# Editing a minibinder against a nucleotidyltransferase substrate binding protein

The target was a nucleotidyltransferase substrate binding protein from Pseudomonadota.

Target sequence: MKLDLSPFENALQSLDKVLKEYKKNSNEFMRDACIQRFEYCYELSWKMLKRFLETTSPGINLIDELSFPDLIRVSNEKNLLRSDWEKWKIYRDARNATSHAYNEKKAKEVFSVIPDFYLEAEFLLNNLKKGNEHLE

Starting binder: DNSSDFYMTRKEALYKLKNLKGDFEDDPEISKILDEAIAAAEAGDDEKLKELLEEGIEKAKKRKGVDYDMLGFHLEDILEYYLN

The predicted pose of the binder on its target:
């Protein structure tokens, strides 16, 4: 069964757009727009990973019970991810910090992670698209 | 596990609502819901805030586009981690 990747792809396109606009106009409001889209893209990325593993590995009955580090390790071993747990921990910590991004120092810290996360999520999307072609 | 330990204070919920308001100023219905949600959160009126978040989520689902999908996601986030 093919995954519907449209929500994830559309979210990444939205994040890409605001990252490009931030380069043109680096203000607080545009930074917040990037952070909001990072939050959404981050959540979609691991949900798509989980759904993909469930679809392609039906013998793995406990995908829902994997810890997040184990979800990342398994996904990386399957060549779905650009980076390993060390980098994904940085993304997770940034995601957890987003609710504190009303503080400018925190917002800048969170933002510093987002361009690299975009590259990771783009890599993942491309691999999920390839994986979907095999599910027909 | 991934971000399941996440929860929000009132200050954090207000921050998210105010940022969303900035993204939806050109939608009068959504903008009004967000204004009322901000006021309810400032007043500590959790029952009213819950009603407004649920209304916003429902209206976001009827709209088309990634911005409204994101709106729904963030309002659900507030409902889950601030009011739950």
């Amino acid at each position: 069964m093919k995954l519907d990747l449209s929500p994830f792809e559309n979210a990444l396109q939205s994040l890409d757009k605001v990252l490009k606009e931030y380069k043109k106009n680096s203000n607080e409001f545009m930074r917040d727009a990037c952070i909001q889209r990072f939050e959404y893209c981050y959540e979609l990325s691991w949900k798509m990973l989980k759904r993909f593993l469930e679809t392609t590995s039906p013998g793995i009955n406990l995908i829902d019970e994997l810890s997040f580090p184990d979800l990342i390790r398994v996904s990386n071993e399957k060549n779905l991810l650009r980076s390993d747990w060390e980098k994904w921990k940085i993304y997770r910590d940034a995601r957890n910090a987003t609710s504190h991004a009303y503080n400018e120092k925190k917002a800048k810290e969170v933002f510093s992670v987002i361009p690299d996360f975009y590259l990771e999520a783009e890599f993942l999307l491309n691999n999920l698209k390839k994986g979907n072609e095999h599910l027909e | 596990d991934n971000s399941s330990d996440f929860y929000m204070t009132r200050k954090e919920a207000l921050y998210k609502l105010k940022n969303l308001k900035g993204d939806f100023e050109d939608d009068p219905e959504i903008s009004k819901i967000l204004d009322e949600a901000i006021a309810a959160a400032e007043a500590g009126d959790d029952e009213k805030l819950k009603e407004l978040l649920e209304e916003g989520i429902e209206k976001a689902k009827k709209r088309k586009g990634v911005d409204y999908d994101m709106l729904g996601f963030h309002l659900e986030d507030i409902l889950e981690y601030y009011l739950n």

All structures, and all verdicts on whether an edit strengthened, weakened or maintained binding, were computed rather than measured.

## Y15M+F73Y

Y15M+F73Y gave a predicted loss against the starting binder, the first parent. The edits removed an aromatic ring from helix 1 and added a hydroxyl to helix 4. Neither binder could be placed reliably on the target, so contacts could not explain the result.

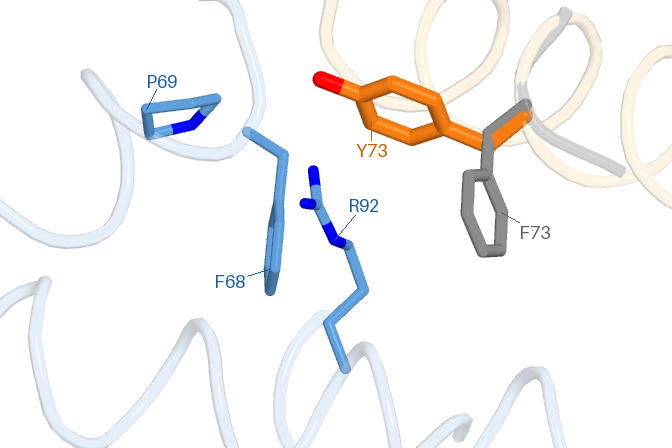
F73Y near target F68, P69 and R92, with the old binder overlaid on the new pose (old side chain gray, new orange, target residues blue). Throughout, dashed lines are the polar contacts of just the one model drawn; a bond that most other predictions lack is treated as absent in the text.

## M8I+F73I

M8I+F73I was disfavored by the calculation. With branched isoleucines in a loop and in helix 4, the binding mode remained uncertain.

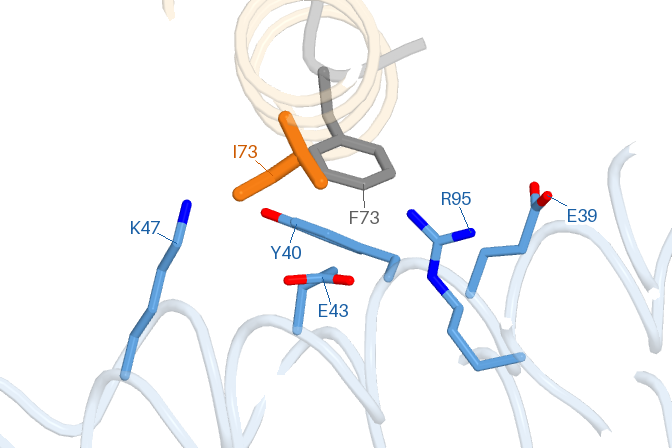
F73I with target E39, Y40, E43, K47 and R95.

## F73I+D77E

F73I+D77E was expected to reduce affinity. Helix 4 lost a ring and carried a longer acidic side chain, again without a trustworthy pose to interpret.

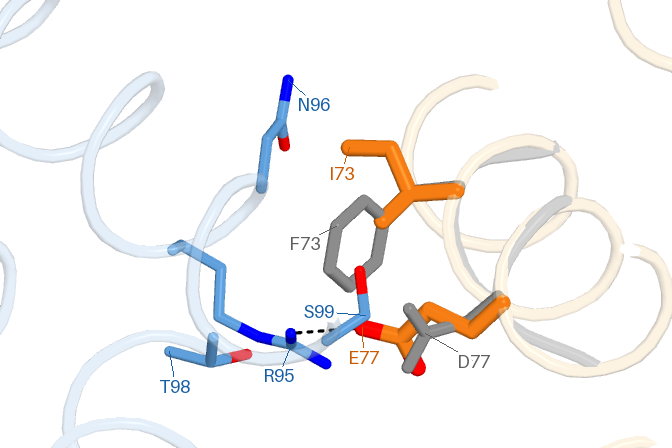
F73I+D77E near target R95, N96, T98 and S99, with the old binder overlaid on the new pose.

## Y15M

Y15M alone produced a predicted loss. Flexible methionine was apparently a poor substitute for this helix 1 tyrosine, though the docking was too uncertain to show why.

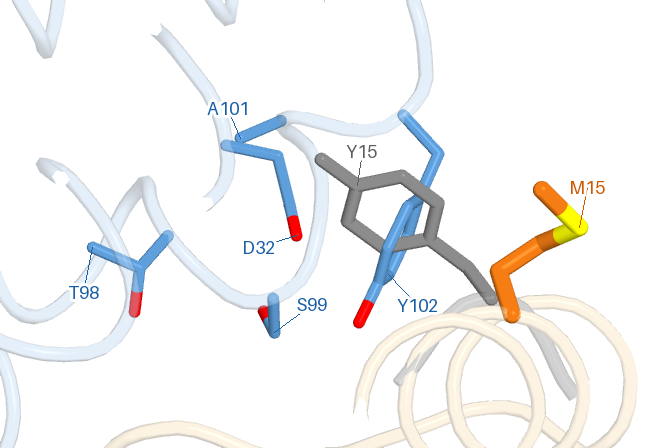
Y15M with target D32, S99, A101 and Y102.

## D77R

With D77R, the modelled interface improved greatly, and this design became the parent. Reversing the charge on helix 4 yielded a well-defined pose, in which binder R77 formed a salt bridge with target E43, despite lying near the positive target R95. Plausibly, the original aspartate had been repelled by E43.

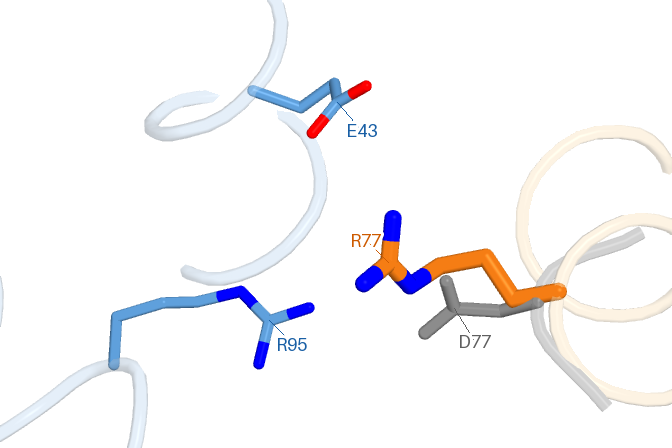
D77R with target E43 and R95.

## N19D+V66I

N19D+V66I brought a large predicted loss. In the parent, N19 on helix 1 had rested against target D32 and Q36, and V66 on helix 4 against target N10, A11 and S14. The edited binder had no dependable placement. A negative charge beside D32 or extra bulk at position 66 could have been responsible.

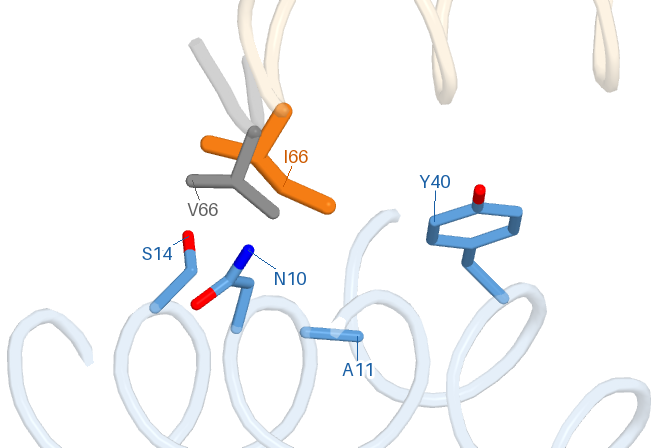
V66I with target N10, A11, S14 and Y40.

## M8E

M8E left predicted binding about the same. The loop methionine had made no consistent target contact, whereas glutamate hydrogen-bonded to target Y102 in a shifted pose. The new bond brought no clear advantage, and the edit was not kept.

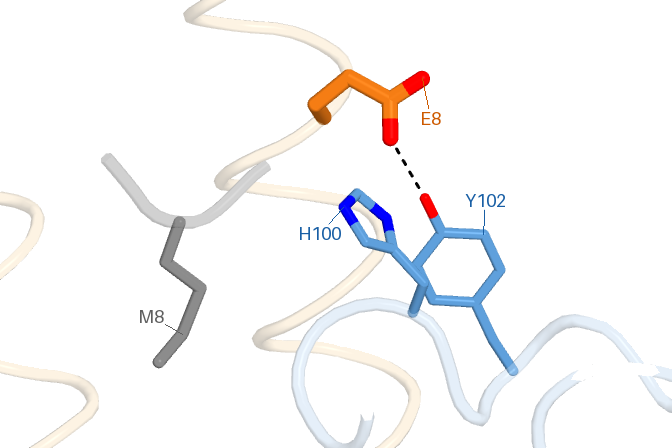
M8E near target H100 and Y102, with the old binder overlaid on the new pose.

## F73P

F73P was strongly disfavored by the calculation. Binder F73 had lain against target E39, Y40 and E43, and with proline no reliable pose remained. Proline removes the aromatic surface and cannot donate a backbone hydrogen bond, so it may also have distorted helix 4.

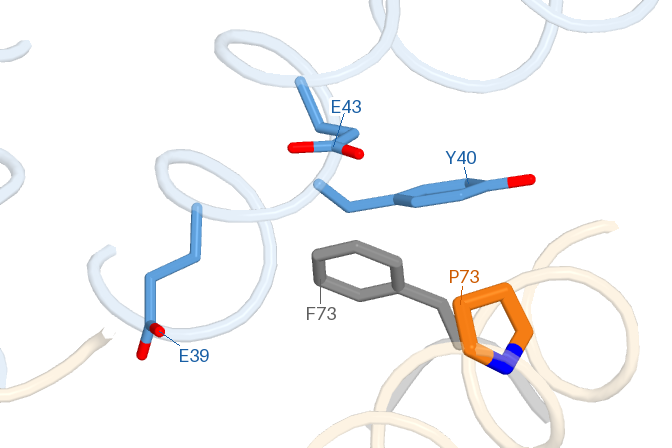
F73P overlaid on the parent's pose, with target E39, Y40 and E43.

## S4N+L20E

With S4N+L20E, the modelled interface deteriorated sharply. Loop residue 4 traded a hydrogen bond to target N96 for contact with target R95. On helix 1, L20 had made a backbone hydrogen bond to target Q36, and E20 also bonded to that residue.

Elsewhere, binder H74 gained a hydrogen bond to target E39, but binder Y15, N19 and D67 lost interactions with target A101, D32 and R37, respectively. The disturbance seemed to spread across both helices and could not be assigned to either edit.

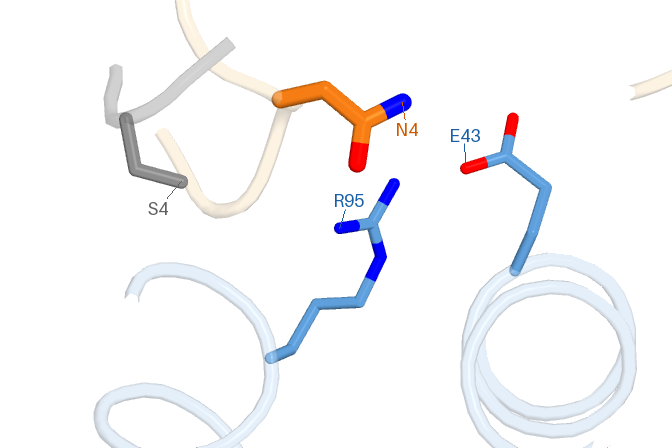
S4N near target E43 and R95, with the old binder overlaid on the new pose.

## K16V+L20F

K16V+L20F was expected to reduce affinity greatly. On helix 1, valine gave up the lysine's salt bridge to target E39, while F20 leaned on target Q36 in place of the backbone hydrogen bond. Binder R77 switched from target E43 to E39, and binder D23 lost its salt bridge to target R37. New contacts from binder E12 to target H100 and Y102 apparently did not compensate.

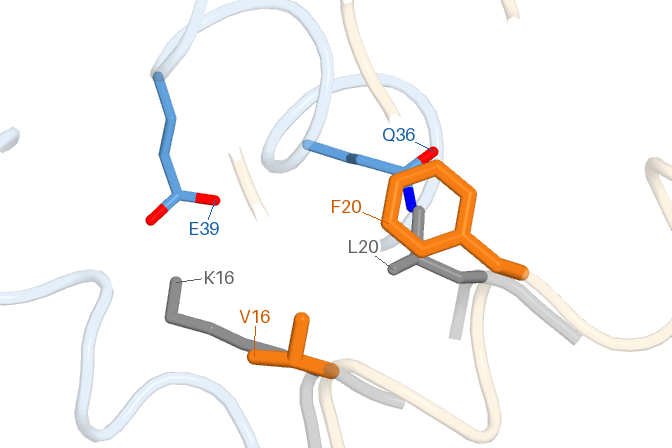
K16V+L20F with target Q36 and E39.

## Y15F+R77N

Y15F+R77N led to a predicted loss. Without its hydroxyl, binder residue 15 still touched target A101 and Y102 but lost hydrogen bonds to target D32 and the A101 backbone. Neutral N77 lost the salt bridge to target E43 and only grazed target R95. Both edits removed polar interactions, so either could have mattered.

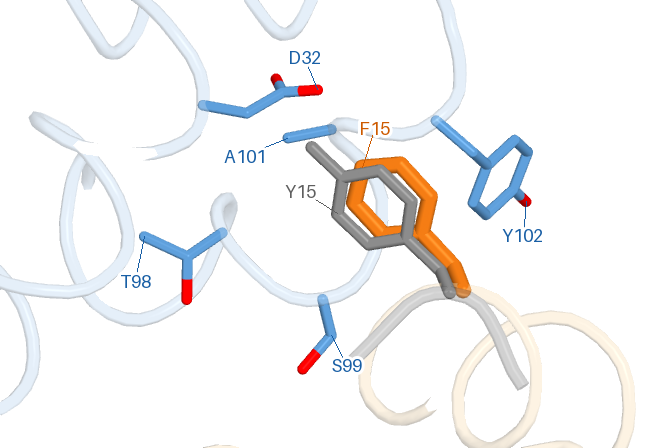
Y15F with target D32, S99, A101 and Y102.

## F73V

F73V caused a large predicted loss. The parent's ring had covered target E39, Y40 and E43, while the valine design could not be docked with confidence. Valine is hydrophobic but smaller and less suited to helices, suggesting that hydrophobicity alone was insufficient here.

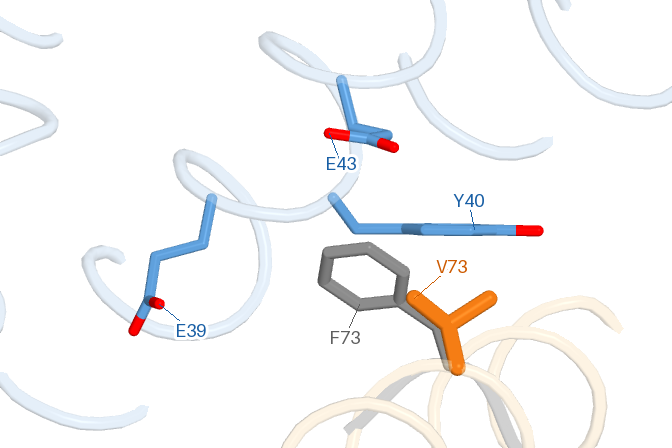
F73V overlaid on the parent's pose, with target E39, Y40 and E43.

## E12Q+G22R

E12Q+G22R was favored by the calculation, and both helix 1 edits joined D77R in the parent. Binder Q12 kept the glutamate's contact with target S99 and added target Y102. Where glycine had made no lasting contact, R22 lay against target F29 and formed a salt bridge with target D32. Arginine's long chain and charged tip suit such an aromatic and acidic pair, although neither edit was tested alone.

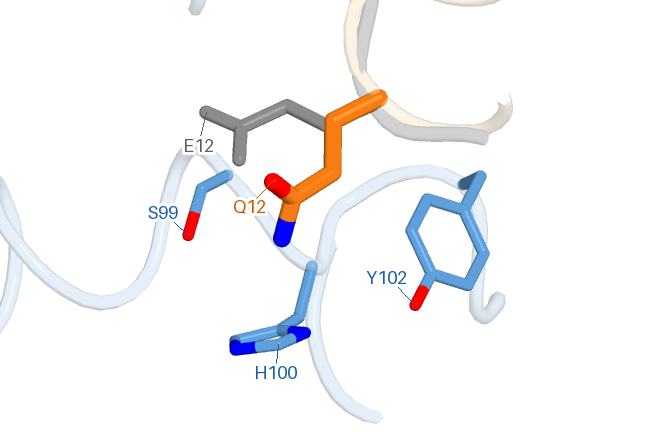
E12Q with target S99, H100 and Y102.

## D1E+F6I

D1E+F6I made little difference to expected affinity and was not carried forward. Neither loop position engaged the target steadily before or after, although binder N2 picked up a contact with target W46.

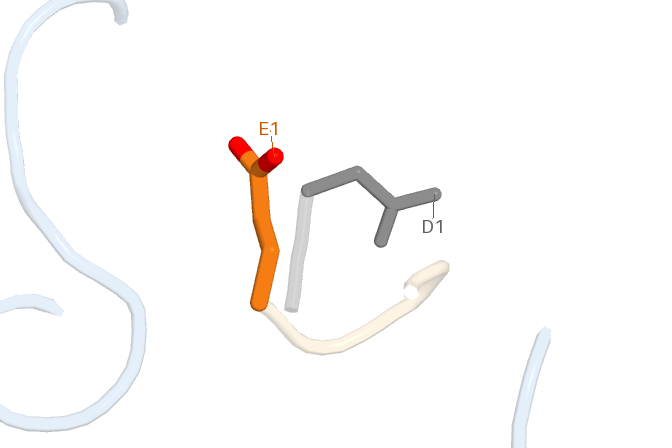
D1E with the old binder overlaid on the new pose and no target residue close enough to draw.

## F6Y+K16E

F6Y+K16E was roughly neutral in the calculation, so the parent stayed. Loop residue Y6 reached target S99, and binder Q12 gained hydrogen bonds to the backbone of target T98, A101 and Y102. However, K16E replaced the salt bridge to target E39 with a like-charge pairing, and binder D67 lost its bridge to target R37. These effects may have cancelled.

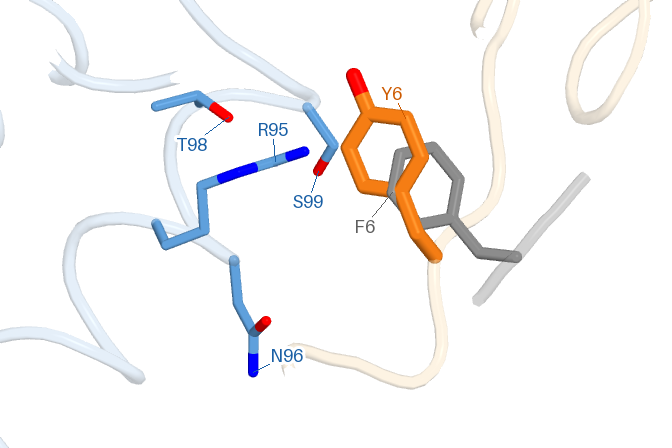
F6Y with target R95, N96, T98 and S99.

## K11I+M70G

After K11I+M70G, the modelled interface deteriorated severely. Residue 11 on helix 1 touched target Y102 as either lysine or isoleucine. On helix 4, M70 had spanned target Q36, R37 and Y40, whereas glycine scarcely reached Y40. Lost packing and a more flexible helix made M70G the likelier cause, though it was not isolated.

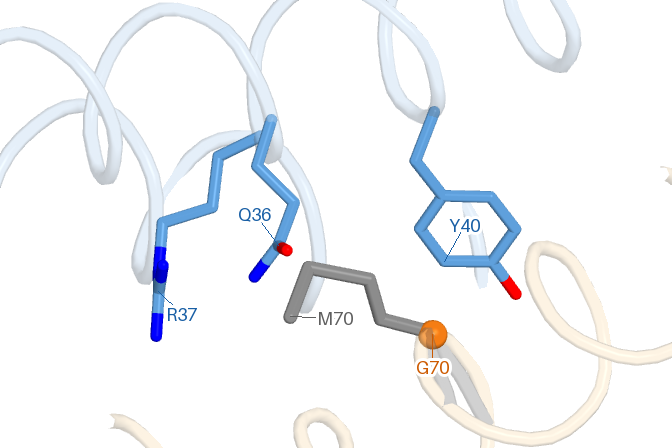
M70G with target Q36, R37 and Y40.

## K16H+N19A

K16H+N19A was expected to enhance affinity, and both helix 1 edits were kept. Binder H16 exchanged the salt bridge to target E39 for glancing contacts with target Q36 and E39. Binder A19 still touched Q36 but no longer target D32, and binder Y15 lost its hydrogen bond to the target A101 backbone. These contacts did not explain the gain, though alanine's preference for helices may have contributed.

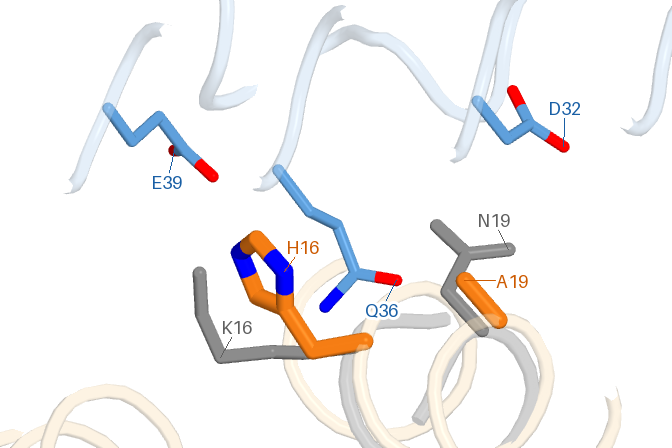
K16H+N19A with target D32, Q36 and E39.

## E12Q+K16H+N19A+G22R+D77R

The best design overall combined these five edits, with a confidently modelled interface and a large predicted gain over the start.

Final binder: DNSSDFYMTRKQALYHLKALKRDFEDDPEISKILDEAIAAAEAGDDEKLKELLEEGIEKAKKRKGVDYDMLGFHLERILEYYLN

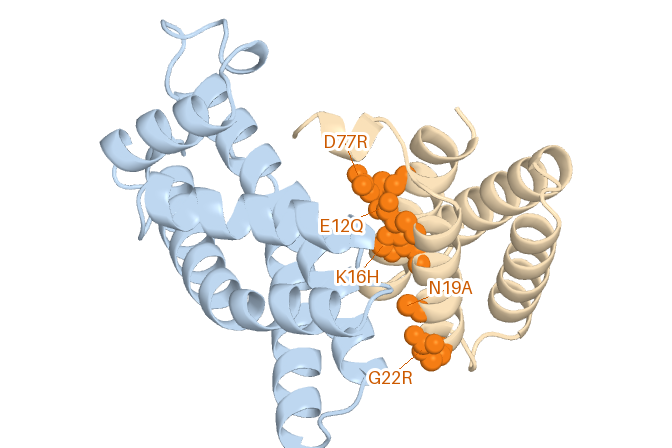
The final complex, with the target pale blue, the binder pale orange and the E12Q+K16H+N19A+G22R+D77R side chains as orange spheres.

## What this target wants from a binder

The predictions favored large hydrophobic side chains on binder helix 4, with M70 and F73 covering the target helix from Q36 to E43. Every design that replaced either fared worse. Nearby, binder V66 met target N10, A11 and S14, while the acidic binder residues D23 and D67 paired with target R37.

Arginine was strongly preferred to aspartate at binder position 77. Its salt bridge to target E43 was absent from the final model, however, so that bond may not be the whole explanation.

On helix 1, the calculation favored tyrosine at 15, with its ring against target A101 and Y102 and its hydroxyl bonded to target D32. It also favored glutamine at 12 together with arginine at 22, and histidine at 16 together with a small alanine at 19. A salt bridge from position 16 was dispensable.

The predictions argued most directly against proline or valine at binder position 73 and methionine at 15. Glycine at 70, aspartate at 19, isoleucine at 66 and replacements for L20 also looked worth avoiding, although that evidence came only from paired edits.